# Mutating a minibinder against an Acinetobacter acetyltransferase

Target acetyltransferase: MAYFSLSFKEVTLNPEKVSRTLIRKLDGFSKHATTVKAFLIGQIGKNSLVADNPLCLQDILKEAYNAIAQAQALVGGRIVILECEDTPKLIELYERHGYKILEIAEESSLKTMYTSIIE

Starting minibinder: MRRWRRFRRADSSYGLNLRRDPSGEPHIFFPLLAPGEPFDEALADRIADAALAGEPPLPDFVDLN

Modelled complex:
């Protein structure tokens, strides 16, 4: 067994570290936007007591994207974010799955990472 | 079977975010099963209850975040 959780979040961008080109892509209209709205994958986990659990992060993310696509069809949305521990292993893991660091204004022990759901 | 309905019946509210931050934003939990794996409703309920309490993931689960 594995699980994920979904919610919706508005994040404040760090204007010193996020380019105006990226801001426009994330907002969809303005390169001067200060906040963006995103679908948040809040928690991700799998049963570690099962020897050789065949579920992987890609399986979990695929199901999350399926659920997000249904929500997006009703209410819109441009990006998906997650918040992971600031370790090279986890950052590299999510980078292999198409995520990039999103520099936010809020100070946190967690790293915010994003991917676009709009082509 | 629709996983969303099972979670709605097992958890009648979006109170899954009781210990995240003062904003109290709700979170919806989705279970996934391996091929041929039976649905363990008691385990899914324990995961949801732990999340509502703001406790760490169960010792039989690894947080990938």
């Amino acid at each position: 067994m594995a699980y994920f959780s979904l919610s919706f979040k508005e994040v404040t961008l760090n204007p010193e570290k996020v380019s105006r080109t990226l801001i426009r892509k994330l907002d969809g209209f303005s390169k001067h936007a200060t906040t963006v709205k995103a679908f948040l994958i809040g928690q991700i986990g799998k049963n570690s007591l099962v020897a050789d659990n065949p579920l992987c992060l890609q399986d979990i993310l695929k199901e999350a994207y399926n659920a997000i696509a249904q929500a997006q069809a009703l209410v819109g949305g441009r990006i998906v974010i997650l918040e992971c521990e600031d370790t090279p292993k986890l950052i590299e893991l999510y980078e292999r799955h198409g995520y990039k660091i999103l520099e936010i204004a809020e100070e946190s022990s967690l790293k915010t990472m994003y991917t676009s759901i709009i082509e | 079977m629709r996983r969303w309905r099972r979670f709605r019946r097992a958890d009648s509210s979006y109170g899954l975010n009781l210990r995240r931050d003062p904003s109290g934003e709700p979170h919806i939990f989705f279970p996934l099963l391996a091929p041929g794996e039976p649905f363990d409703e008691a385990l899914a309920d324990r995961i949801a209850d732990a999340a509502l309490a703001g406790e760490p993931p169960l010792p039989d689960f690894v947080d990938l975040n």

Every structure here is predicted, and every change in binding is computed from those structures rather than measured.

## Step 1: E37R and D60N

Binder E37 hydrogen-bonds to the backbone of target M1, while binder D60 pairs backbones with target S48 and touches L49. Should we expect E37R with D60N to leave binding intact, or change it?

The prediction is a change for the worse, so the starting sequence remains the working design. No reliable pose emerges to show which mutation is responsible.

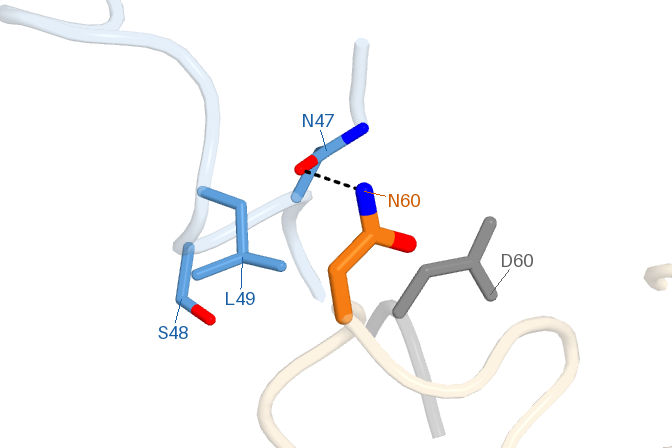
D60N beside target N47, S48 and L49, with the old side chain gray, the new one orange and target residues blue. These views use one predicted model apiece and draw its polar contacts as dashes; some don't hold up in repeat predictions, and the text doesn't count them.

## Step 2: E37L and F61W

Binder E37 holds target M1, and binder F61 nestles among target M1, Y3, K46 and N47. Do E37L and F61W make a weaker binder?

Yes, it is predicted to be weaker, and both are dropped. The pose is uncertain, but leucine cannot make a side-chain hydrogen bond, and tryptophan may crowd its site.

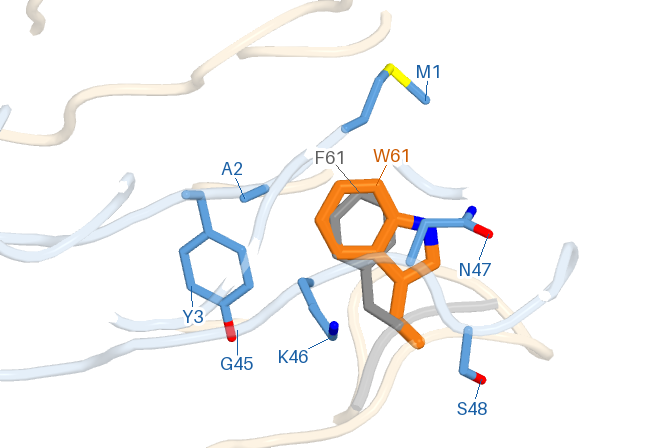
F61W with target M1, Y3, K46 and N47.

## Step 3: A34Q and L43I

Binder A34, in a loop, touches target P54, and the binder's helical L43 touches target M1. Would A34Q with L43I raise or lower binding relative to the working design?

Neither: predicted binding is about the same, and the pair is not kept. The new side chains cannot be placed reliably.

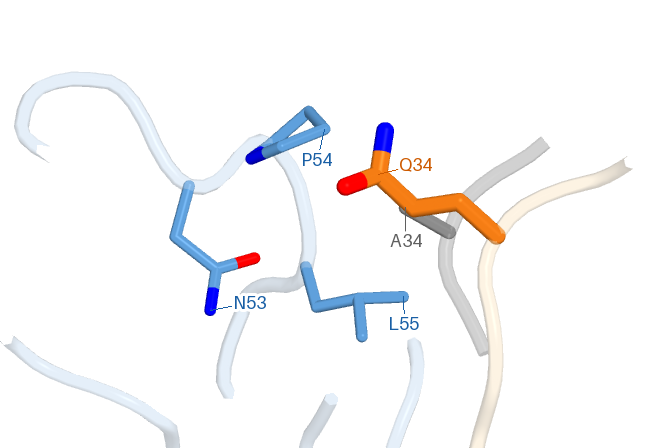
A34Q near target N53, P54 and L55.

## Step 4: A44K

A44, in the binder's helix, only grazes target M1. Would A44K outcompete the working design?

Plausibly not; they are modelled as evenly matched, and alanine stays. Lysine finds no lasting partner, which suggests a peripheral position, although binder P26 gains a hydrogen bond from its backbone to target S7.

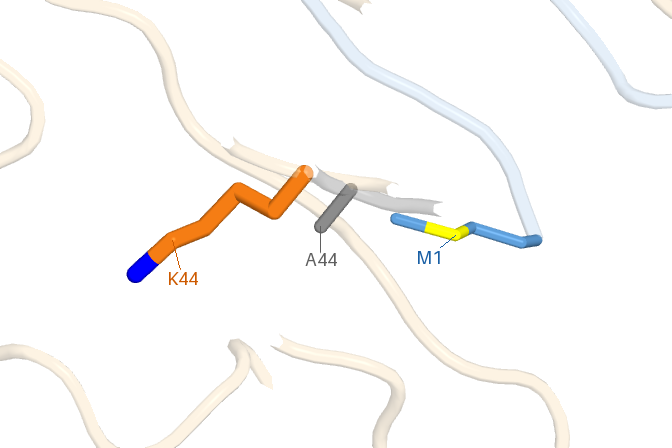
A44K near target M1.

## Step 5: F61Y

The binder's strand residue F61 lies against target M1, Y3, K46 and N47. Is F61Y affinity-enhancing, affinity-reducing or neutral?

It is computed to be neutral and is not adopted. Tyrosine's aromatic ring may do the same job, though the pose is too uncertain to tell.

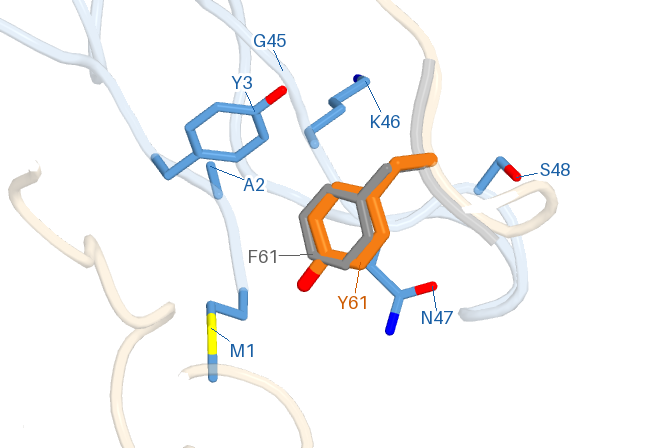
F61Y with target M1, Y3, K46 and N47.

## Step 6: F30H and D40P

Binder F30 pairs backbones with target F4 and rests against F4, L6 and A67; binder D40 skims target M1. Would F30H with D40P be preferred for engaging the target?

No, the working design is predicted to bind better and stays. There is no trustworthy pose, but histidine may be too polar for this greasy patch, or proline may strain the binder's loop.

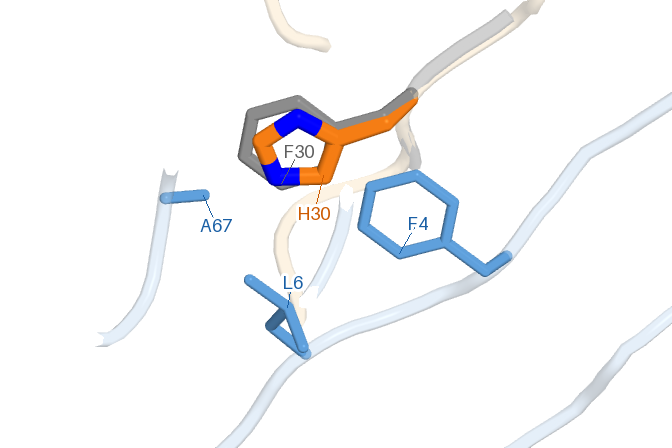
F30H with target F4, L6 and A67.

## Step 7: E25D and D40E

Binder E25 scarcely reaches target F8, and binder D40 scarcely reaches target M1. Should E25D with D40E leave binding intact, or change it?

Predicted binding stays intact, and neither is kept. Binder D25 brushes target S7 and F8, binder E40 has no stable partner, and binder N65 gains a hydrogen bond to the backbone of target E83. Swapping acids at the fringe probably matters little.

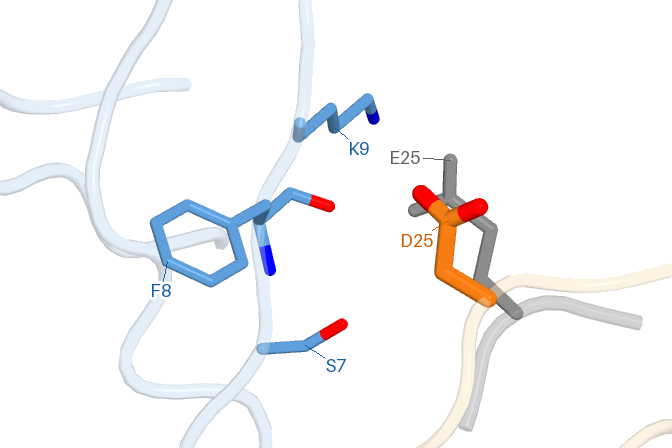
E25D near target S7, F8 and K9.

## Step 8: F39M and L64A

Binder F39 touches target M1. Binder L64 contacts target I44 and L57, and its backbone hydrogen-bonds to target I44 and Y94. Do F39M and L64A weaken binding?

No, modelled binding is essentially unchanged, and the working design stands. Binder M39 now only grazes target M1, and binder A64 only target L93, while binder P26 gains a hydrogen bond to target S7. The contacts do not explain why these losses cost so little.

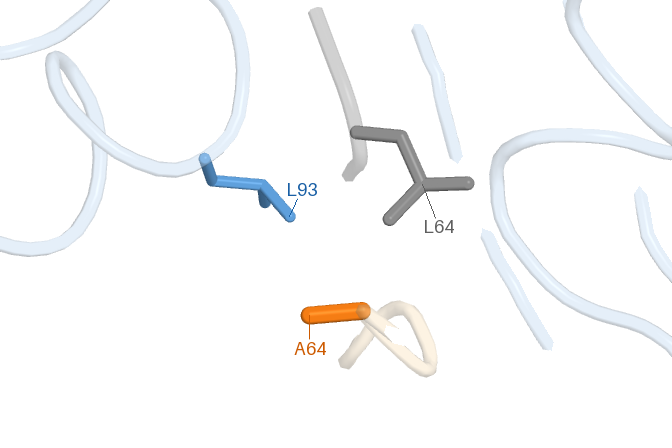
L64A near target L93, with the old binder overlaid on the new pose.

## Step 9: F30L

The ring of binder F30 covers target F4, L6 and A67. Would F30L be expected to raise or lower binding?

Neither; it would likely leave binding unchanged, and F30 stays. Leucine keeps the backbone pairing and touches target F4 and L6, though not A67. Binder L32 trades target F4 for L55 and D59. A smaller hydrophobic side chain seems sufficient here.

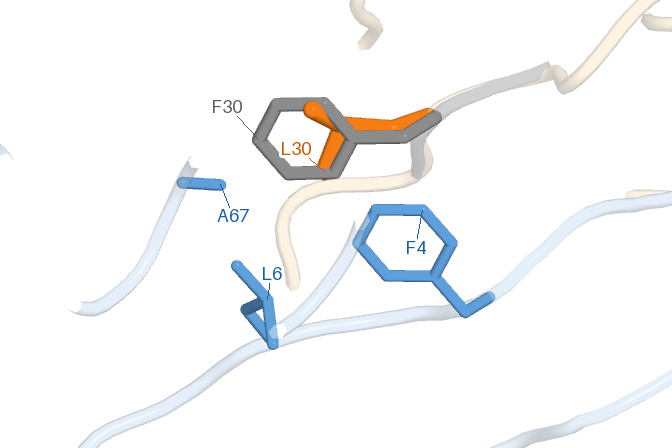
F30L with target F4, L6 and A67.

## Step 10: D40E

The binder's loop residue D40 hardly meets target M1. Would D40E alone outcompete the working design?

Plausibly not; predictions put them level, and D40 stays. The pose is unresolved, but lengthening a marginal acid probably changes little.

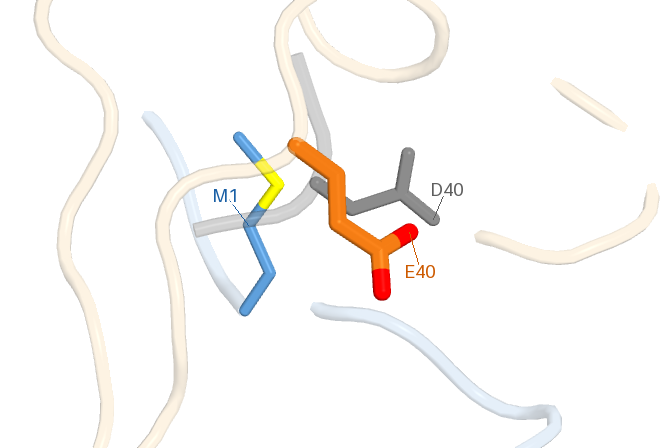
D40E near target M1.

## Step 11: N65H

The binder's terminal N65 hydrogen-bonds to the backbone of target G42 and touches I44. Does N65H enhance affinity, reduce it or count as neutral?

It is predicted to be neutral and is set aside. Histidine makes no persistent contact, suggesting that the original contacts contribute little.

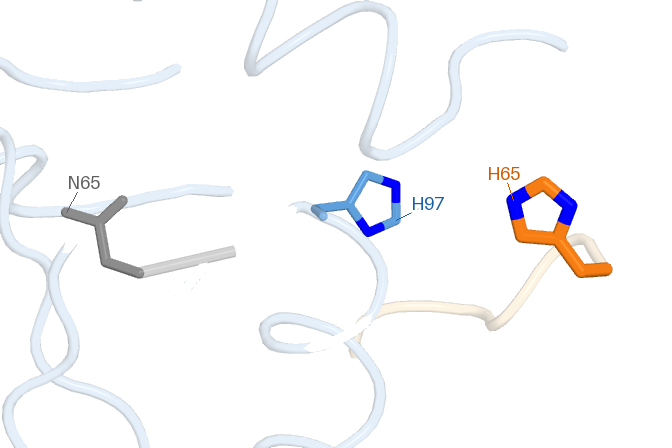
N65H near target H97, with the old binder overlaid on the new pose.

## Step 12: E25A and E37K

Binder E25 brushes target F8, while binder E37 hydrogen-bonds to target M1. Would E25A with E37K be preferred over the working design?

No, the working design is computed to bind better and is retained. No dependable pose emerges. Arginine, leucine and lysine at binder position 37 all accompany losses, perhaps because glutamate suits the target's positively charged amino terminus, but none is tested alone.

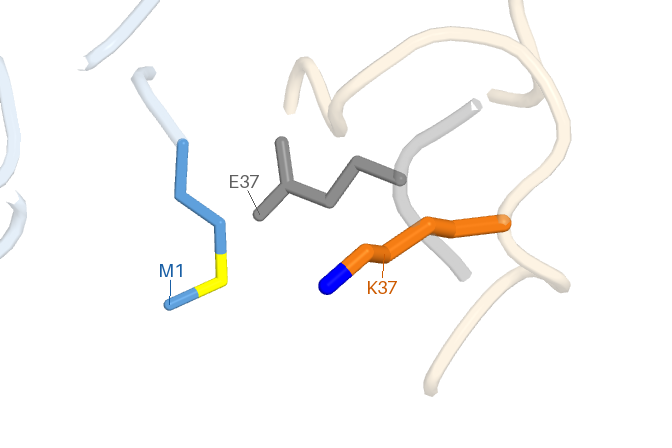
E37K near target M1.

## Step 13: F29M and L33V

Binder F29 lies on target S5 and Q43, and binder L33 on target M1. Should we expect F29M with L33V to change binding?

It is predicted to stay intact, and neither is carried forward. Binder M29 touches target Y3 and S5, while binder V33 only skims target M1 and L55. New contacts from binder L32 to target Y3 and binder N65 to target E83 may offset the looser fit.

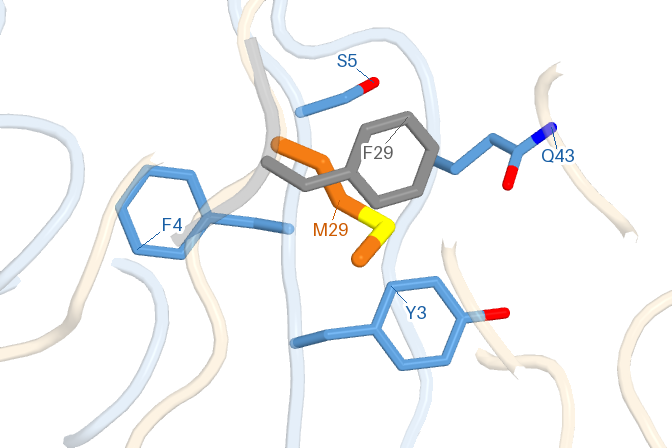
F29M with target Y3, F4, S5 and Q43.

## Step 14: P59E and F61Y

Binder P59 grazes target S48, and binder F61 sits among target M1, Y3, K46 and N47. Do P59E and F61Y make a weaker binder?

No, computed binding is about the same, and the working design stands. The pose is uncertain, but since F61Y alone is neutral, P59E appears tolerated too.

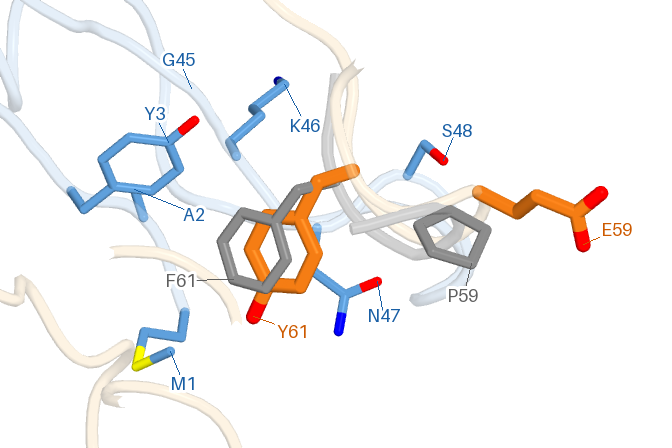
F61Y and P59E with target M1, Y3, K46, N47 and S48.

## Step 15: A34Q and D63L

Binder A34 touches target P54, while binder D63 just brushes target I44 and G45. Would A34Q with D63L raise or lower binding?

It is predicted to raise it greatly, and both join the working design. Binder Q34 spans target P54 and L55, and binder L63 leans on target Q43. Binder N65 adds contacts with target C84 and Y94 and a hydrogen bond to the backbone of E83.

Leucine favors strands more than aspartate does and avoids burying a charge. A34Q brings no gain alongside L43I in step 3, which hints at a role for D63L, but neither mutation is isolated.

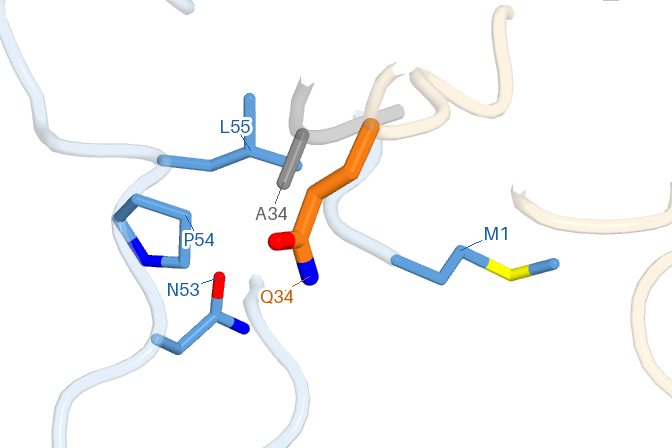
A34Q with target M1, N53, P54 and L55.

## Step 16: F30M and L32H

Binder F30 covers target F4, L6 and A67. Binder L32 pairs backbones with target A2 and contacts A2, F4, I60 and E63. Would F30M with L32H outcompete the working design?

Plausibly not; they are modelled as evenly matched, and the pair is dropped. Both backbone pairings survive, but packing shrinks to target F4 for binder M30 and target L55 for binder H32. A new hydrogen bond from binder Y14 to target E63 may compensate.

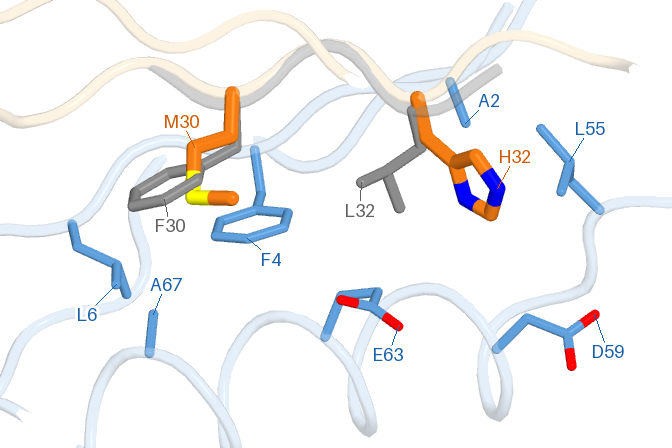
L32H and F30M with target A2, F4, L6, L55 and E63.

## Step 17: P31I

Binder P31 sits within a strand, lightly touching target M1, A2 and Y3. Is P31I affinity-enhancing, affinity-reducing or neutral?

It is predicted to be strongly enhancing, and it enters the working design. Isoleucine presses against target M1, binder F29 gains target Y3, and binder A51 and N65 reach target Q43. Proline fits strands poorly and lacks a backbone NH, so a β-branched replacement probably steadies the strand that pairs with the target.

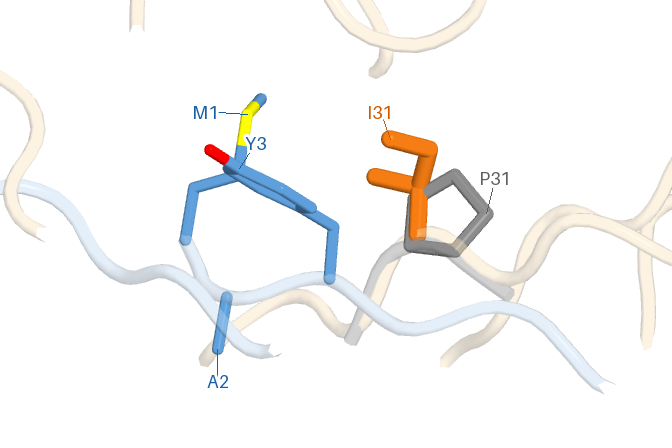
P31I with target M1, A2 and Y3.

## Step 18: Y14M and A51E

Binder Y14 has no consistent target partner, and the binder's helical A51 touches target Q43. Would Y14M with A51E be preferred for engaging the target?

Yes, it is predicted to bind better, and both are kept. Binder E51 hydrogen-bonds to target S5 and the backbone of Q43, and binder M14 touches target E63. Binder R9 gains target E63 and N66, while binder F29 loses target Y3 and binder N65 loses target Q43. The added polar contacts may explain the gain, though the two mutations' effects cannot be separated.

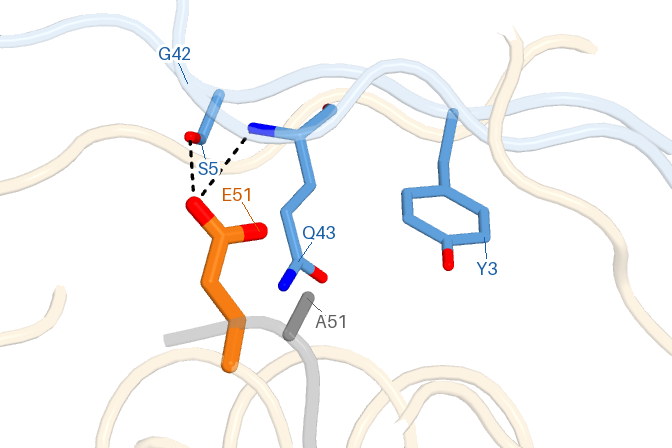
A51E with target Y3, S5, G42 and Q43.

## What this target wants

The best design carries Y14M, P31I, A34Q, A51E and D63L, and is predicted to bind far better than the start: MRRWRRFRRADSSMGLNLRRDPSGEPHIFFILLQPGEPFDEALADRIADAELAGEPPLPDFVLLN

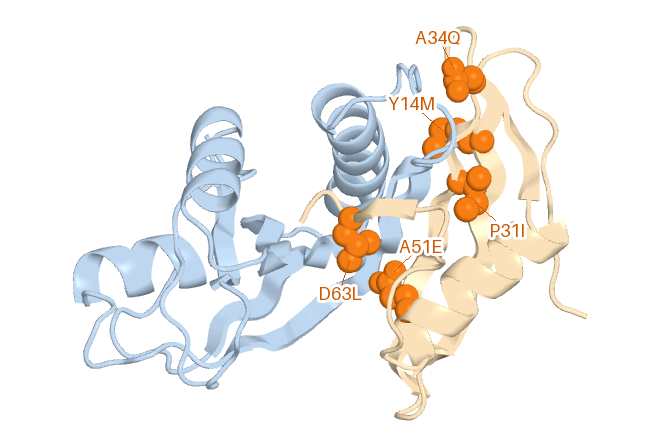
The final complex, with the target pale blue, the binder pale orange and side chains that differ from the start as orange spheres.

The predictions favor backbone pairing along two stretches: binder I28, F30 and L32 with target L6, F4 and A2, and binder D60, V62 and L64 with target S48, K46 and I44. Hydrophobic, strand-friendly side chains suit these stretches, most clearly isoleucine at binder position 31 and probably leucine at 63. Position 30 accepts phenylalanine or leucine, and 61 phenylalanine or tyrosine.

Around target M1, the favored arrangement is a hydrophobic cradle of binder I31, L33, L43 and F61, with a hydrogen bond from E37. Paired mutations also support binder glutamine at 34, glutamate at 51 and methionine at 14.

The predictions argue against proline at binder position 31 and, less certainly, against replacing E37 or combining F30H with D40P. Conservative swaps at the fringe, such as E25D and D40E, offer no expected gain.